# A minibinder for the autoinducer binding domain-containing protein of Pseudomonas lurida

The target is the autoinducer binding domain-containing protein from Pseudomonas lurida.

Target sequence: MFESFQLGSAELGYEYCSVLLLRTDTPSATPLFSKSSFPDIWNQHFKQNYDYQNNPIVSHCQASALHMLWSWSLFNPLPKLWEDLCRFGLQHGFSQAVHDPHGLTGILCFARKVPGHPSRGLL

Starting binder sequence: MTEEEEDKKWEEYEKEYVKSNFFSGDPKIQKKQKKFNRKVLRVFRKLFKLYRKGEDDPEAQKEISKEALDIILDFL

Predicted starting complex, target first:
Amino acid sequence: MFESFQLGSAELGYEYCSVLLLRTDTPSATPLFSKSSFPDIWNQHFKQNYDYQNNPIVSHCQASALHMLWSWSLFNPLPKLWEDLCRFGLQHGFSQAVHDPHGLTGILCFARKVPGHPSRGLL
Amino acid sequence: MTEEEEDKKWEEYEKEYVKSNFFSGDPKIQKKQKKFNRKVLRVFRKLFKLYRKGEDDPEAQKEISKEALDIILDFL
């Protein structure tokens, strides 16, 4: 099930993962597909307080296929989201995107509670 | 665009994608990241094909979301 996806992320040293499928450059708050192993309390908090149109992760990932390490400065346009990530212990993460030529964007997010990034945790 | 032309574009995209998404200069870590990035591309390519089939049909999109979950669980 989603367990195979979580095993892939665990091999990179990340215990939480999230998948998002969006239309590129379409102002929509609703994704085509989403699945997350992030804690349920975080998923509920996010759903109640945020959407995908204002999200710095989505904005970066729609513009670039390069991976994006989460940092304080990335979330400057929406500092409350960064504050909440830190409060929930989810600030140590990264995202990367895949784009197709037909107007779709896929976004992967990975998060861990322990500081560090895959280069240090991949052995 | 023909299927052959799209396959070639995806081959070129994969080549660049697996080379450009590194967290580390360590060759051992880069080798693991290349394998991961290749898998990511192939999974999302399947998802993109799936969702294009049901783009304008809400009933098809419900069934597609079930298949999308299976794709993610089986390949990543």
């Amino acid at each position: 099930m989603f367990e195979s996806f979580q095993l892939g992320s665990a091999e990179l040293g990340y215990e939480y993962c999230s998948v998002l499928l969006l239309r590129t450059d379409t102002p929509s708050a609703t994704p085509l597909f989403s699945k997350s192993s992030f804690p349920d309390i975080w998923n509920q908090h996010f759903k109640q307080n945020y959407d995908y149109q204002n999200n710095p992760i989505v904005s970066h990932c729609q513009a670039s296929a390069l991976h994006m390490l989460w940092s304080w400065s990335l979330f400057n346009p929406l500092p409350k989201l960064w504050e909440d990530l830190c409060r929930f212990g989810l600030q140590h993460g990264f995202s990367q995107a895949v784009h197709d030529p037909h107007g779709l964007t896929g976004i992967l997010c990975f998060a861990r509670k322990v500081p560090g990034h895959p280069s240090r945790g991949l052995l | 665009m023909t299927e052959e032309e799209e396959d070639k574009k995806w081959e070129e995209y994969e080549k660049e994608y697996v080379k450009s998404n590194f967290f580390s200069g360590d060759p051992k870590i880069q080798k693991k990241q290349k394998k991961f990035n290749r898998k990511v591309l192939r999974v999302f390519r399947k998802l993109f094909k799936l969702y294009r089939k049901g783009e304008d049909d809400p009933e098809a999109q419900k069934e597609i979301s079930k298949e999308a979950l299976d794709i993610i669980l089986d390949f990543l």

Every structure and binding effect described here is computed, and none is measured.

## The target's central strands and Pro101 loop

The first design changes binder Phe44 to Asn. Phe44, in the second helix, rests on target Val19, Val98, Gly106 and Leu108. Predicted binding deteriorates sharply versus the starting design, which stays the working design. The variant cannot be placed on the target with confidence, so its contacts are unknown. A small polar amide is probably a poor replacement for a ring that covers aliphatic side chains and the flat spot beside a glycine.

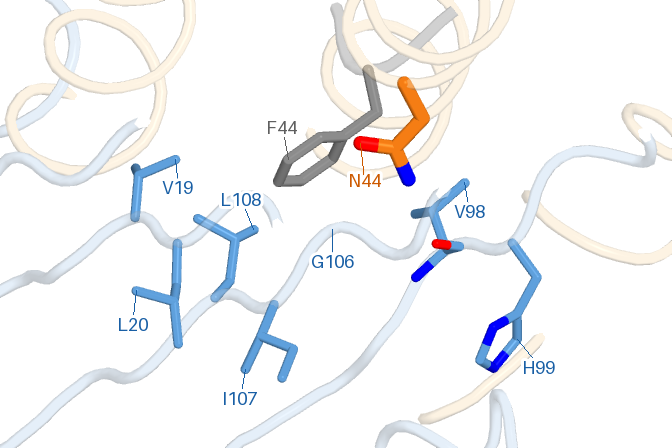
Binder Phe44 to Asn is laid onto the earlier pose near target Val19, Val98, Gly106 and Leu108, with the old side chain gray, the new one orange and target residues blue. These views use one predicted model apiece and draw its polar contacts as dashes; the text follows the consensus of the predictions, so the two can differ.

The next design changes Lys9 to Tyr in the binder's first helix, where the lysine has no lasting contact with the target. The predicted outcome is a gain in binding, and this becomes the working design. Tyr9 lies against target Asp100 and Pro101 and hydrogen-bonds to the backbone of His99. Binder Met1 and Glu6 also settle onto this loop, while Tyr17 and Leu41 give up contacts with target Ala97 and Val98, respectively. Aromatic rings stack well on proline, which is the likely source of the gain.

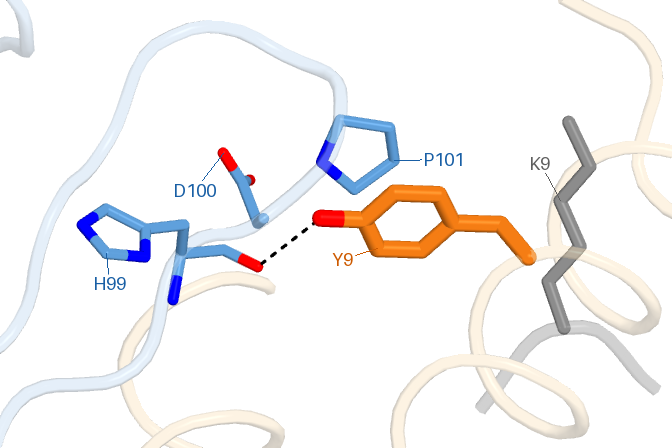
Binder Lys9 to Tyr is shown with target His99, Asp100 and Pro101.

## The binder's connecting loop and third helix

Two binder substitutions come together next, Ser20 to Gln and Ile29 to Val. Ser20, in the loop after the first helix, makes no persistent contact, and Ile29 touches target Ser119 and Leu123. Versus the working design, this variant is predicted to be an equally good binder, and it is not kept. Gln20 lies along target Leu66 and His67 and hydrogen-bonds to the backbone of Ala65 and His67, but binder Asn21 loses its hold on Ala65 and Leu66. Val29 reaches only Ser119. The glutamine may simply take over work its neighbor was doing.

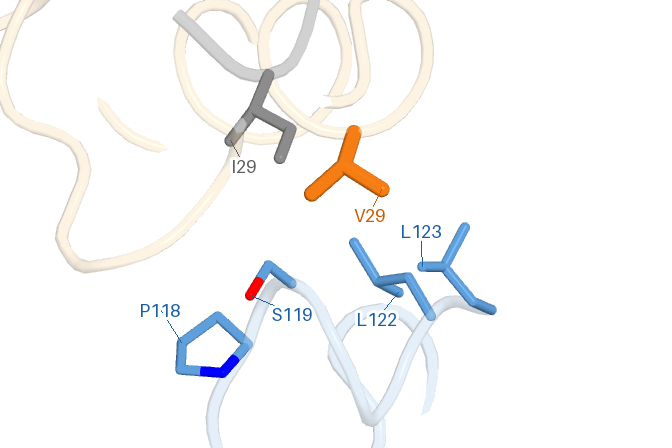
Binder Ile29 to Val is shown with target Pro118, Ser119, Leu122 and Leu123.

In the third helix, binder Leu69 to Asp replaces a side chain that leans on target Lys35. The substitution is computed to be affinity-neutral and is set aside. Asp69 stays against Lys35 and forms a salt bridge with it. The charge pairing may only just repay the cost of drawing both groups out of water.

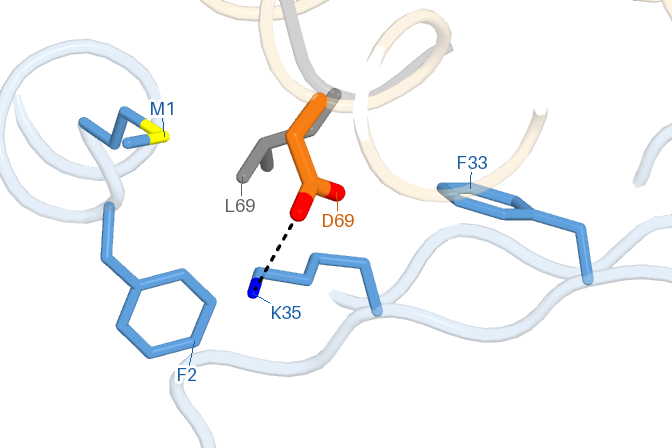
Binder Leu69 to Asp is shown with target Met1, Phe2, Phe33 and Lys35.

One turn along, binder Ile72 to Ala trims a residue that contacts target Phe5, Val19 and Phe33. After this substitution, the binder is expected to match the working design in affinity, so Ile72 stays. The alanine makes no consistent contact with the target. That so much nonpolar contact can go suggests this end of the helix contributes little.

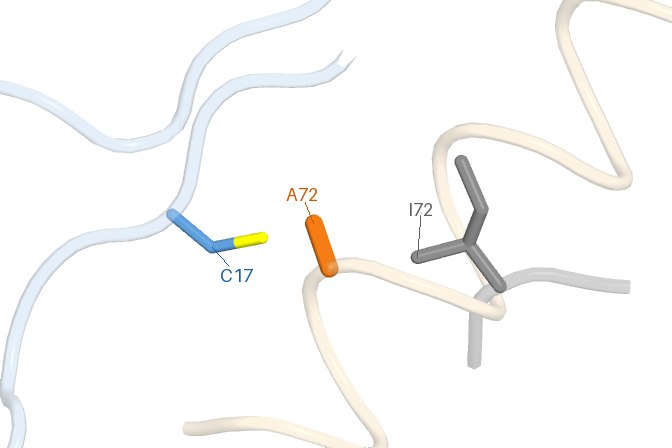
Binder Ile72 to Ala is shown near target Cys17, with the old binder laid onto the new pose.

Binder Leu73 to Glu alters the adjacent position, which touches target Ser4. It leaves predicted binding unchanged and is not carried forward. Glu73 finds no regular partner, while binder Leu69 picks up target Phe33 and binder Phe23 loses target Leu69. The position is probably exposed enough to take a charge.

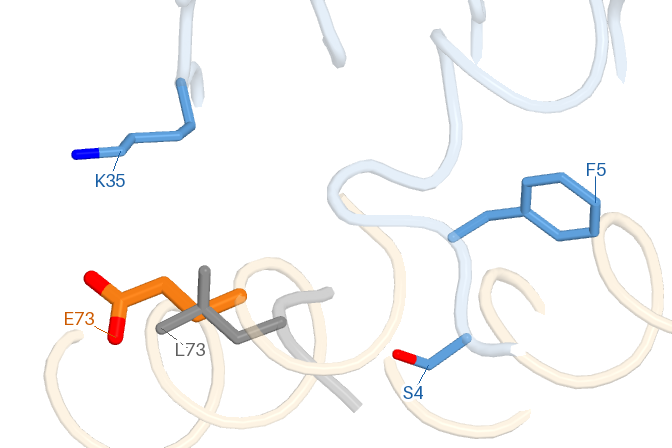
Binder Leu73 to Glu is shown with target Ser4, Phe5 and Lys35.

## The target's Val98 to His102 stretch and His67 loop

At the binder's N-terminus, Met1 to Phe replaces a residue lying on target Pro101 and His102. Modelled binding deteriorates versus the working design, and Met1 is retained. Phe1 touches the same residues, but binder Glu6 loses Pro101, while binder Tyr13 gains contact with target His99. The rigid ring may crowd Glu6 where a flexible methionine does not, though the contacts offer no firm explanation.

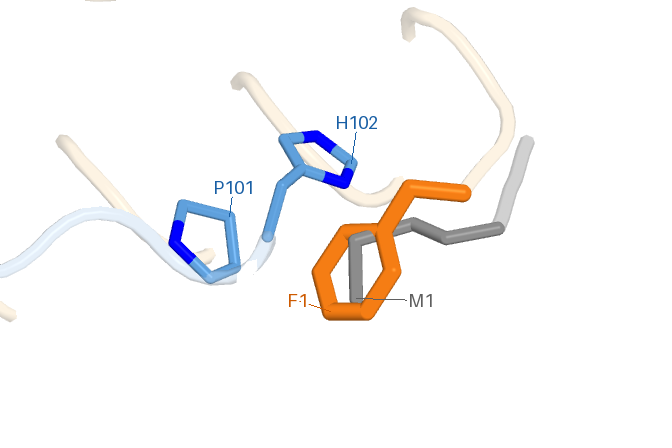
Binder Met1 to Phe is shown with target Pro101 and His102.

The following design pairs binder Trp10 to His with Phe48 to Lys. Trp10 covers target Val98, Asp100 and Pro101, and Phe48 sits among target Leu21, Val98 to Asp100, and Leu104 to Gly106. The predicted outcome is a large loss of binding, and both substitutions are dropped. No reliable bound arrangement emerges. Histidine offers less nonpolar surface than tryptophan, and lysine brings a charge into a largely hydrophobic site. Either could be responsible, and this design does not separate them.

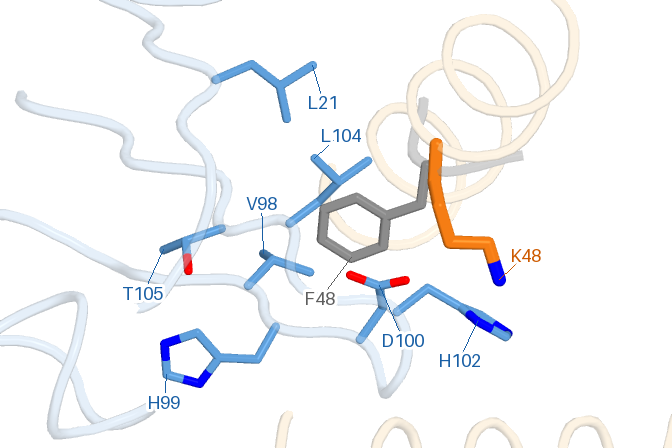
Binder Phe48 to Lys is shown with target Leu21, Val98, His99, Asp100, His102, Leu104 and Thr105.

Binder Tyr9 to Lys is then combined with Asn21 to Ile. Tyr9 holds the target's His99 to Pro101 segment, while Asn21 touches target Leu66 and hydrogen-bonds to the backbone of Ala65 and His67. Versus the working design, this variant is predicted to be the weaker binder, and it is discarded. Neither new residue maintains a contact. Binder Glu6 and Trp10 also leave target Pro101, and Met1 leaves target His102, although binder Tyr17 regains target Ala97. Undoing the earlier gain at position 9 could be enough to explain the loss. An isoleucine side chain cannot make the asparagine's hydrogen bonds, but its own cost is unknown.

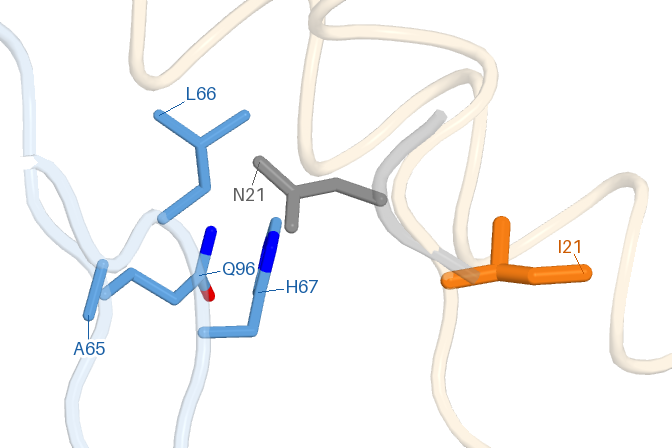
Binder Asn21 to Ile is shown with target Ala65, Leu66, His67 and Gln96.

Another pair is binder Glu6 to Asp and Phe22 to Lys. Glu6 contacts target Pro101 and hydrogen-bonds to His102, whereas Phe22 only grazes target His67. The pair is computed to be affinity-neutral and is not adopted. The shorter Asp6 hardly reaches its predecessor's partners, and Lys22 remains at the margin. Binder Tyr13, Tyr17 and Leu41 add contacts along target Ala97 to His99. Either the Glu6 hydrogen bond is worth little or these adjustments offset its loss.

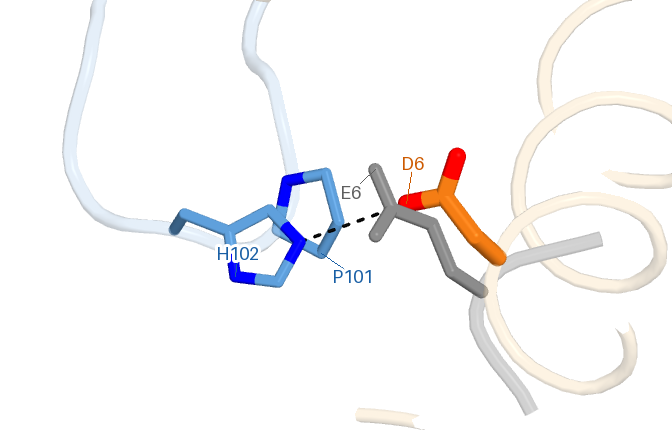
Binder Glu6 to Asp is shown with target Pro101 and His102.

## Around target Phe33, Pro101 and His67

Binder Ser65 to Trp enlarges a third-helix residue that only brushes target Leu32 and Phe33. After this substitution, predicted affinity is on a par with the working design, which keeps its serine. Trp65 lies against Phe33, while binder Tyr51 trades that residue for target Leu104 and binder Leu76 reaches target Phe110. The indole seems to redistribute contact more than add to it.

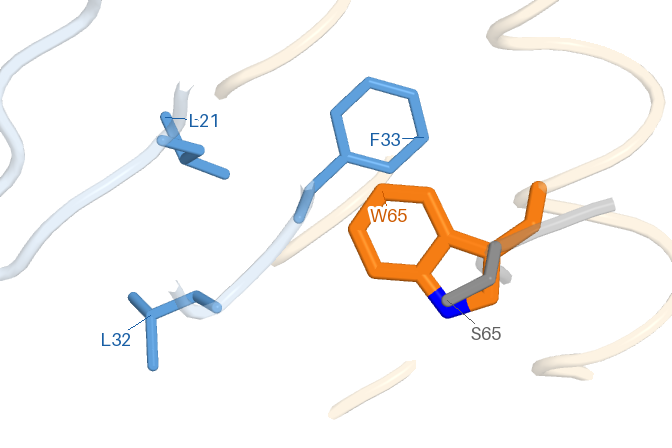
Binder Ser65 to Trp is shown with target Leu21, Leu32 and Phe33.

Binder Tyr9 to Phe removes the hydroxyl from the residue that contacts target Asp100 and Pro101 and hydrogen-bonds to the His99 backbone. It leaves computed binding unchanged, and Tyr9 stays. Phe9 keeps only Pro101, and binder Tyr17 recovers its hydrogen bond to the backbone of target Ala97. Since tyrosine and phenylalanine both serve where lysine does less well, the ring probably matters more than the hydroxyl.

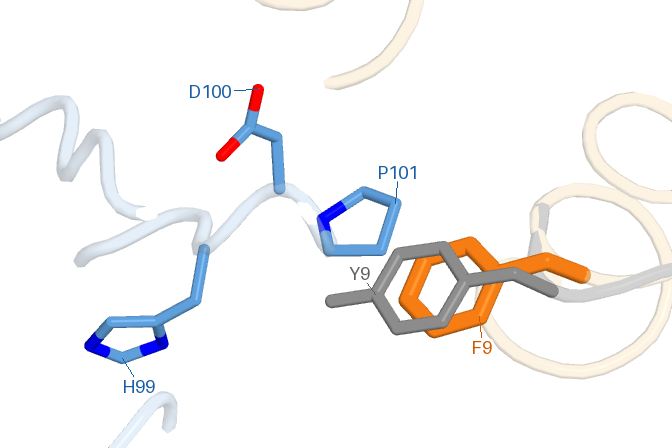
Binder Tyr9 to Phe is shown with target His99, Asp100 and Pro101.

Binder Phe22 to Tyr adds a hydroxyl to the loop residue that skims target His67. Predicted binding holds steady, and the working design is unchanged. Tyr22 is just as peripheral, and binder Leu41 regains target Val98. Together with the lysine tried earlier, this suggests that the target is largely indifferent to position 22.

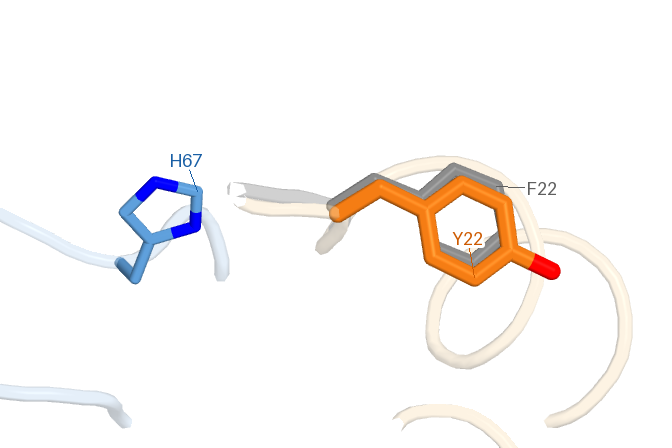
Binder Phe22 to Tyr is shown with target His67.

## The binder's second and third helices

The next design combines binder Lys32 to Tyr with Ile72 to Phe. Lys32 has only glancing contact with target Leu122 and Leu123, and Ile72 rests on target Phe5, Val19 and Phe33. The predicted outcome is no real change in binding, and neither substitution is kept. Tyr32 just reaches target Glu11, and Phe72 exchanges Phe5 for target Lys35. Binder Ile29 loses target Leu123, and the salt bridge between binder Arg52 and target Asp100 disappears. Position 72 appears to tolerate large and small nonpolar side chains alike.

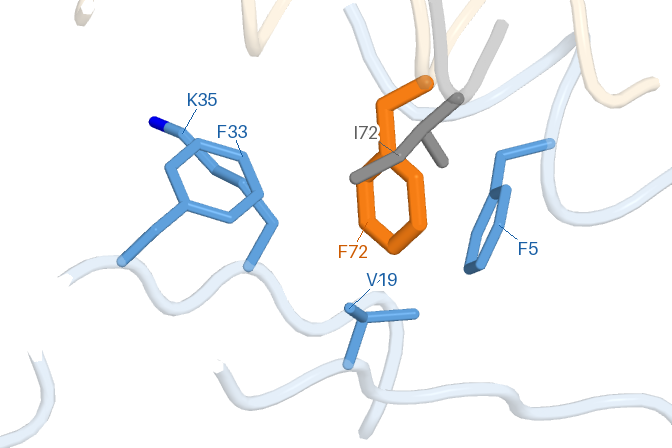
Binder Ile72 to Phe is shown with target Phe5, Val19, Phe33 and Lys35.

Binder Lys32 to Met is then tried alongside Leu69 to Asp. As before, Lys32 sits at the fringe of target Leu122 and Leu123, and Leu69 leans on target Lys35. Versus the working design, this variant is predicted to be the stronger binder, and it becomes the new working design. Asp69 forms a salt bridge with Lys35, Met32 only brushes target Leu7, and the binder shifts on the target. Binder Tyr17 regains target Ala97 and binder Tyr51 reaches target Leu104, while binder Ile29, Phe36 and Phe48 lose target Leu123, Leu12 and His99, respectively. Asp69 alone made no difference, so Met32 seems to contribute, by itself or in concert with it. Its slight contact does not explain the gain, which may come from the new seating.

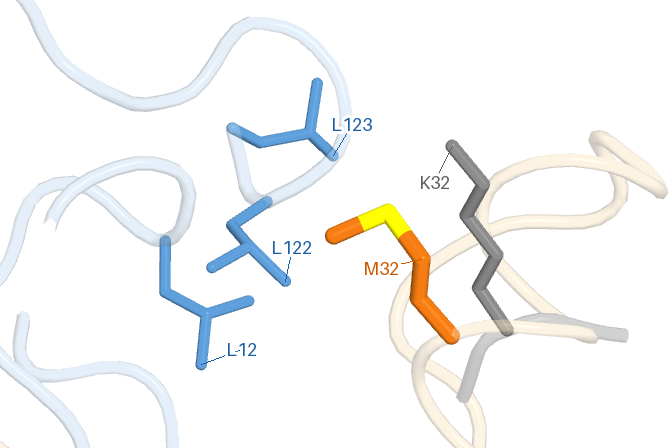
Binder Lys32 to Met is shown with target Leu12, Leu122 and Leu123.

Binder Tyr51 to Phe takes the hydroxyl off a second-helix residue lying on target Leu21, Leu32 and Leu104. The substitution is computed to be affinity-reducing, so Tyr51 remains. Phe51 keeps Leu21 and Leu32 but exchanges Leu104 for Phe33. The third helix rearranges too: binder Ile64 loses target Phe33 as Ile72 gains it, and binder Ser65 and Ala68 lose target Lys35. Tyr51 has no hydrogen bond to the target in the working design, so its hydroxyl may act indirectly, positioning the ring and the neighboring helix.

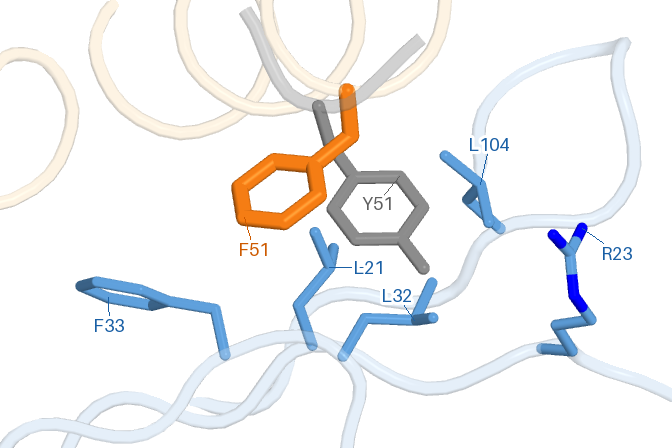
Binder Tyr51 to Phe is shown with target Leu21, Arg23, Leu32, Phe33 and Leu104.

## The interface as a whole

The best design overall carries Lys9 to Tyr, Lys32 to Met and Leu69 to Asp. It is predicted to bind far better than the starting design, and its interface is modelled with confidence.

Final binder sequence: MTEEEEDKYWEEYEKEYVKSNFFSGDPKIQKMQKKFNRKVLRVFRKLFKLYRKGEDDPEAQKEISKEADDIILDFL

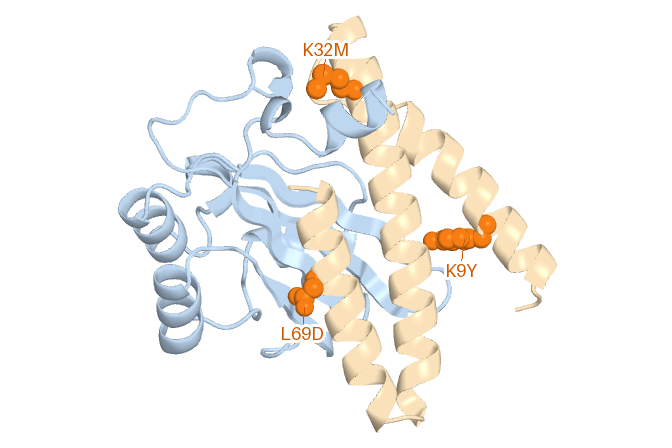
The final complex is shown with the target pale blue, the binder pale orange and the side chains that differ from the start as orange spheres.

The predictions favor large nonpolar side chains over the target's Val19, Leu21, Val98, Gly106 and Leu108. Binder Phe44 has the most direct support there, while the evidence for Phe48 and nearby Trp10 is joint. They also favor an aromatic ring at binder position 9 against target Pro101, and tyrosine at 51. Met32 and Asp69 are best kept as a pair, with the aspartate facing target Lys35.

Around this core, the model places polar links from binder Tyr17 and Asn37 to target Gln96, Asn21 to the Ala65 and His67 backbone, Arg52 to Asp100, and Glu55 to Arg23, though none is tested alone. Binder positions 20, 22, 29, 65, 72 and 73 appear tolerant, but were varied only before the binder shifted. The predictions argue against polar or charged replacements in the aromatic core, a return to lysine at 9, and phenylalanine at 1 or 51.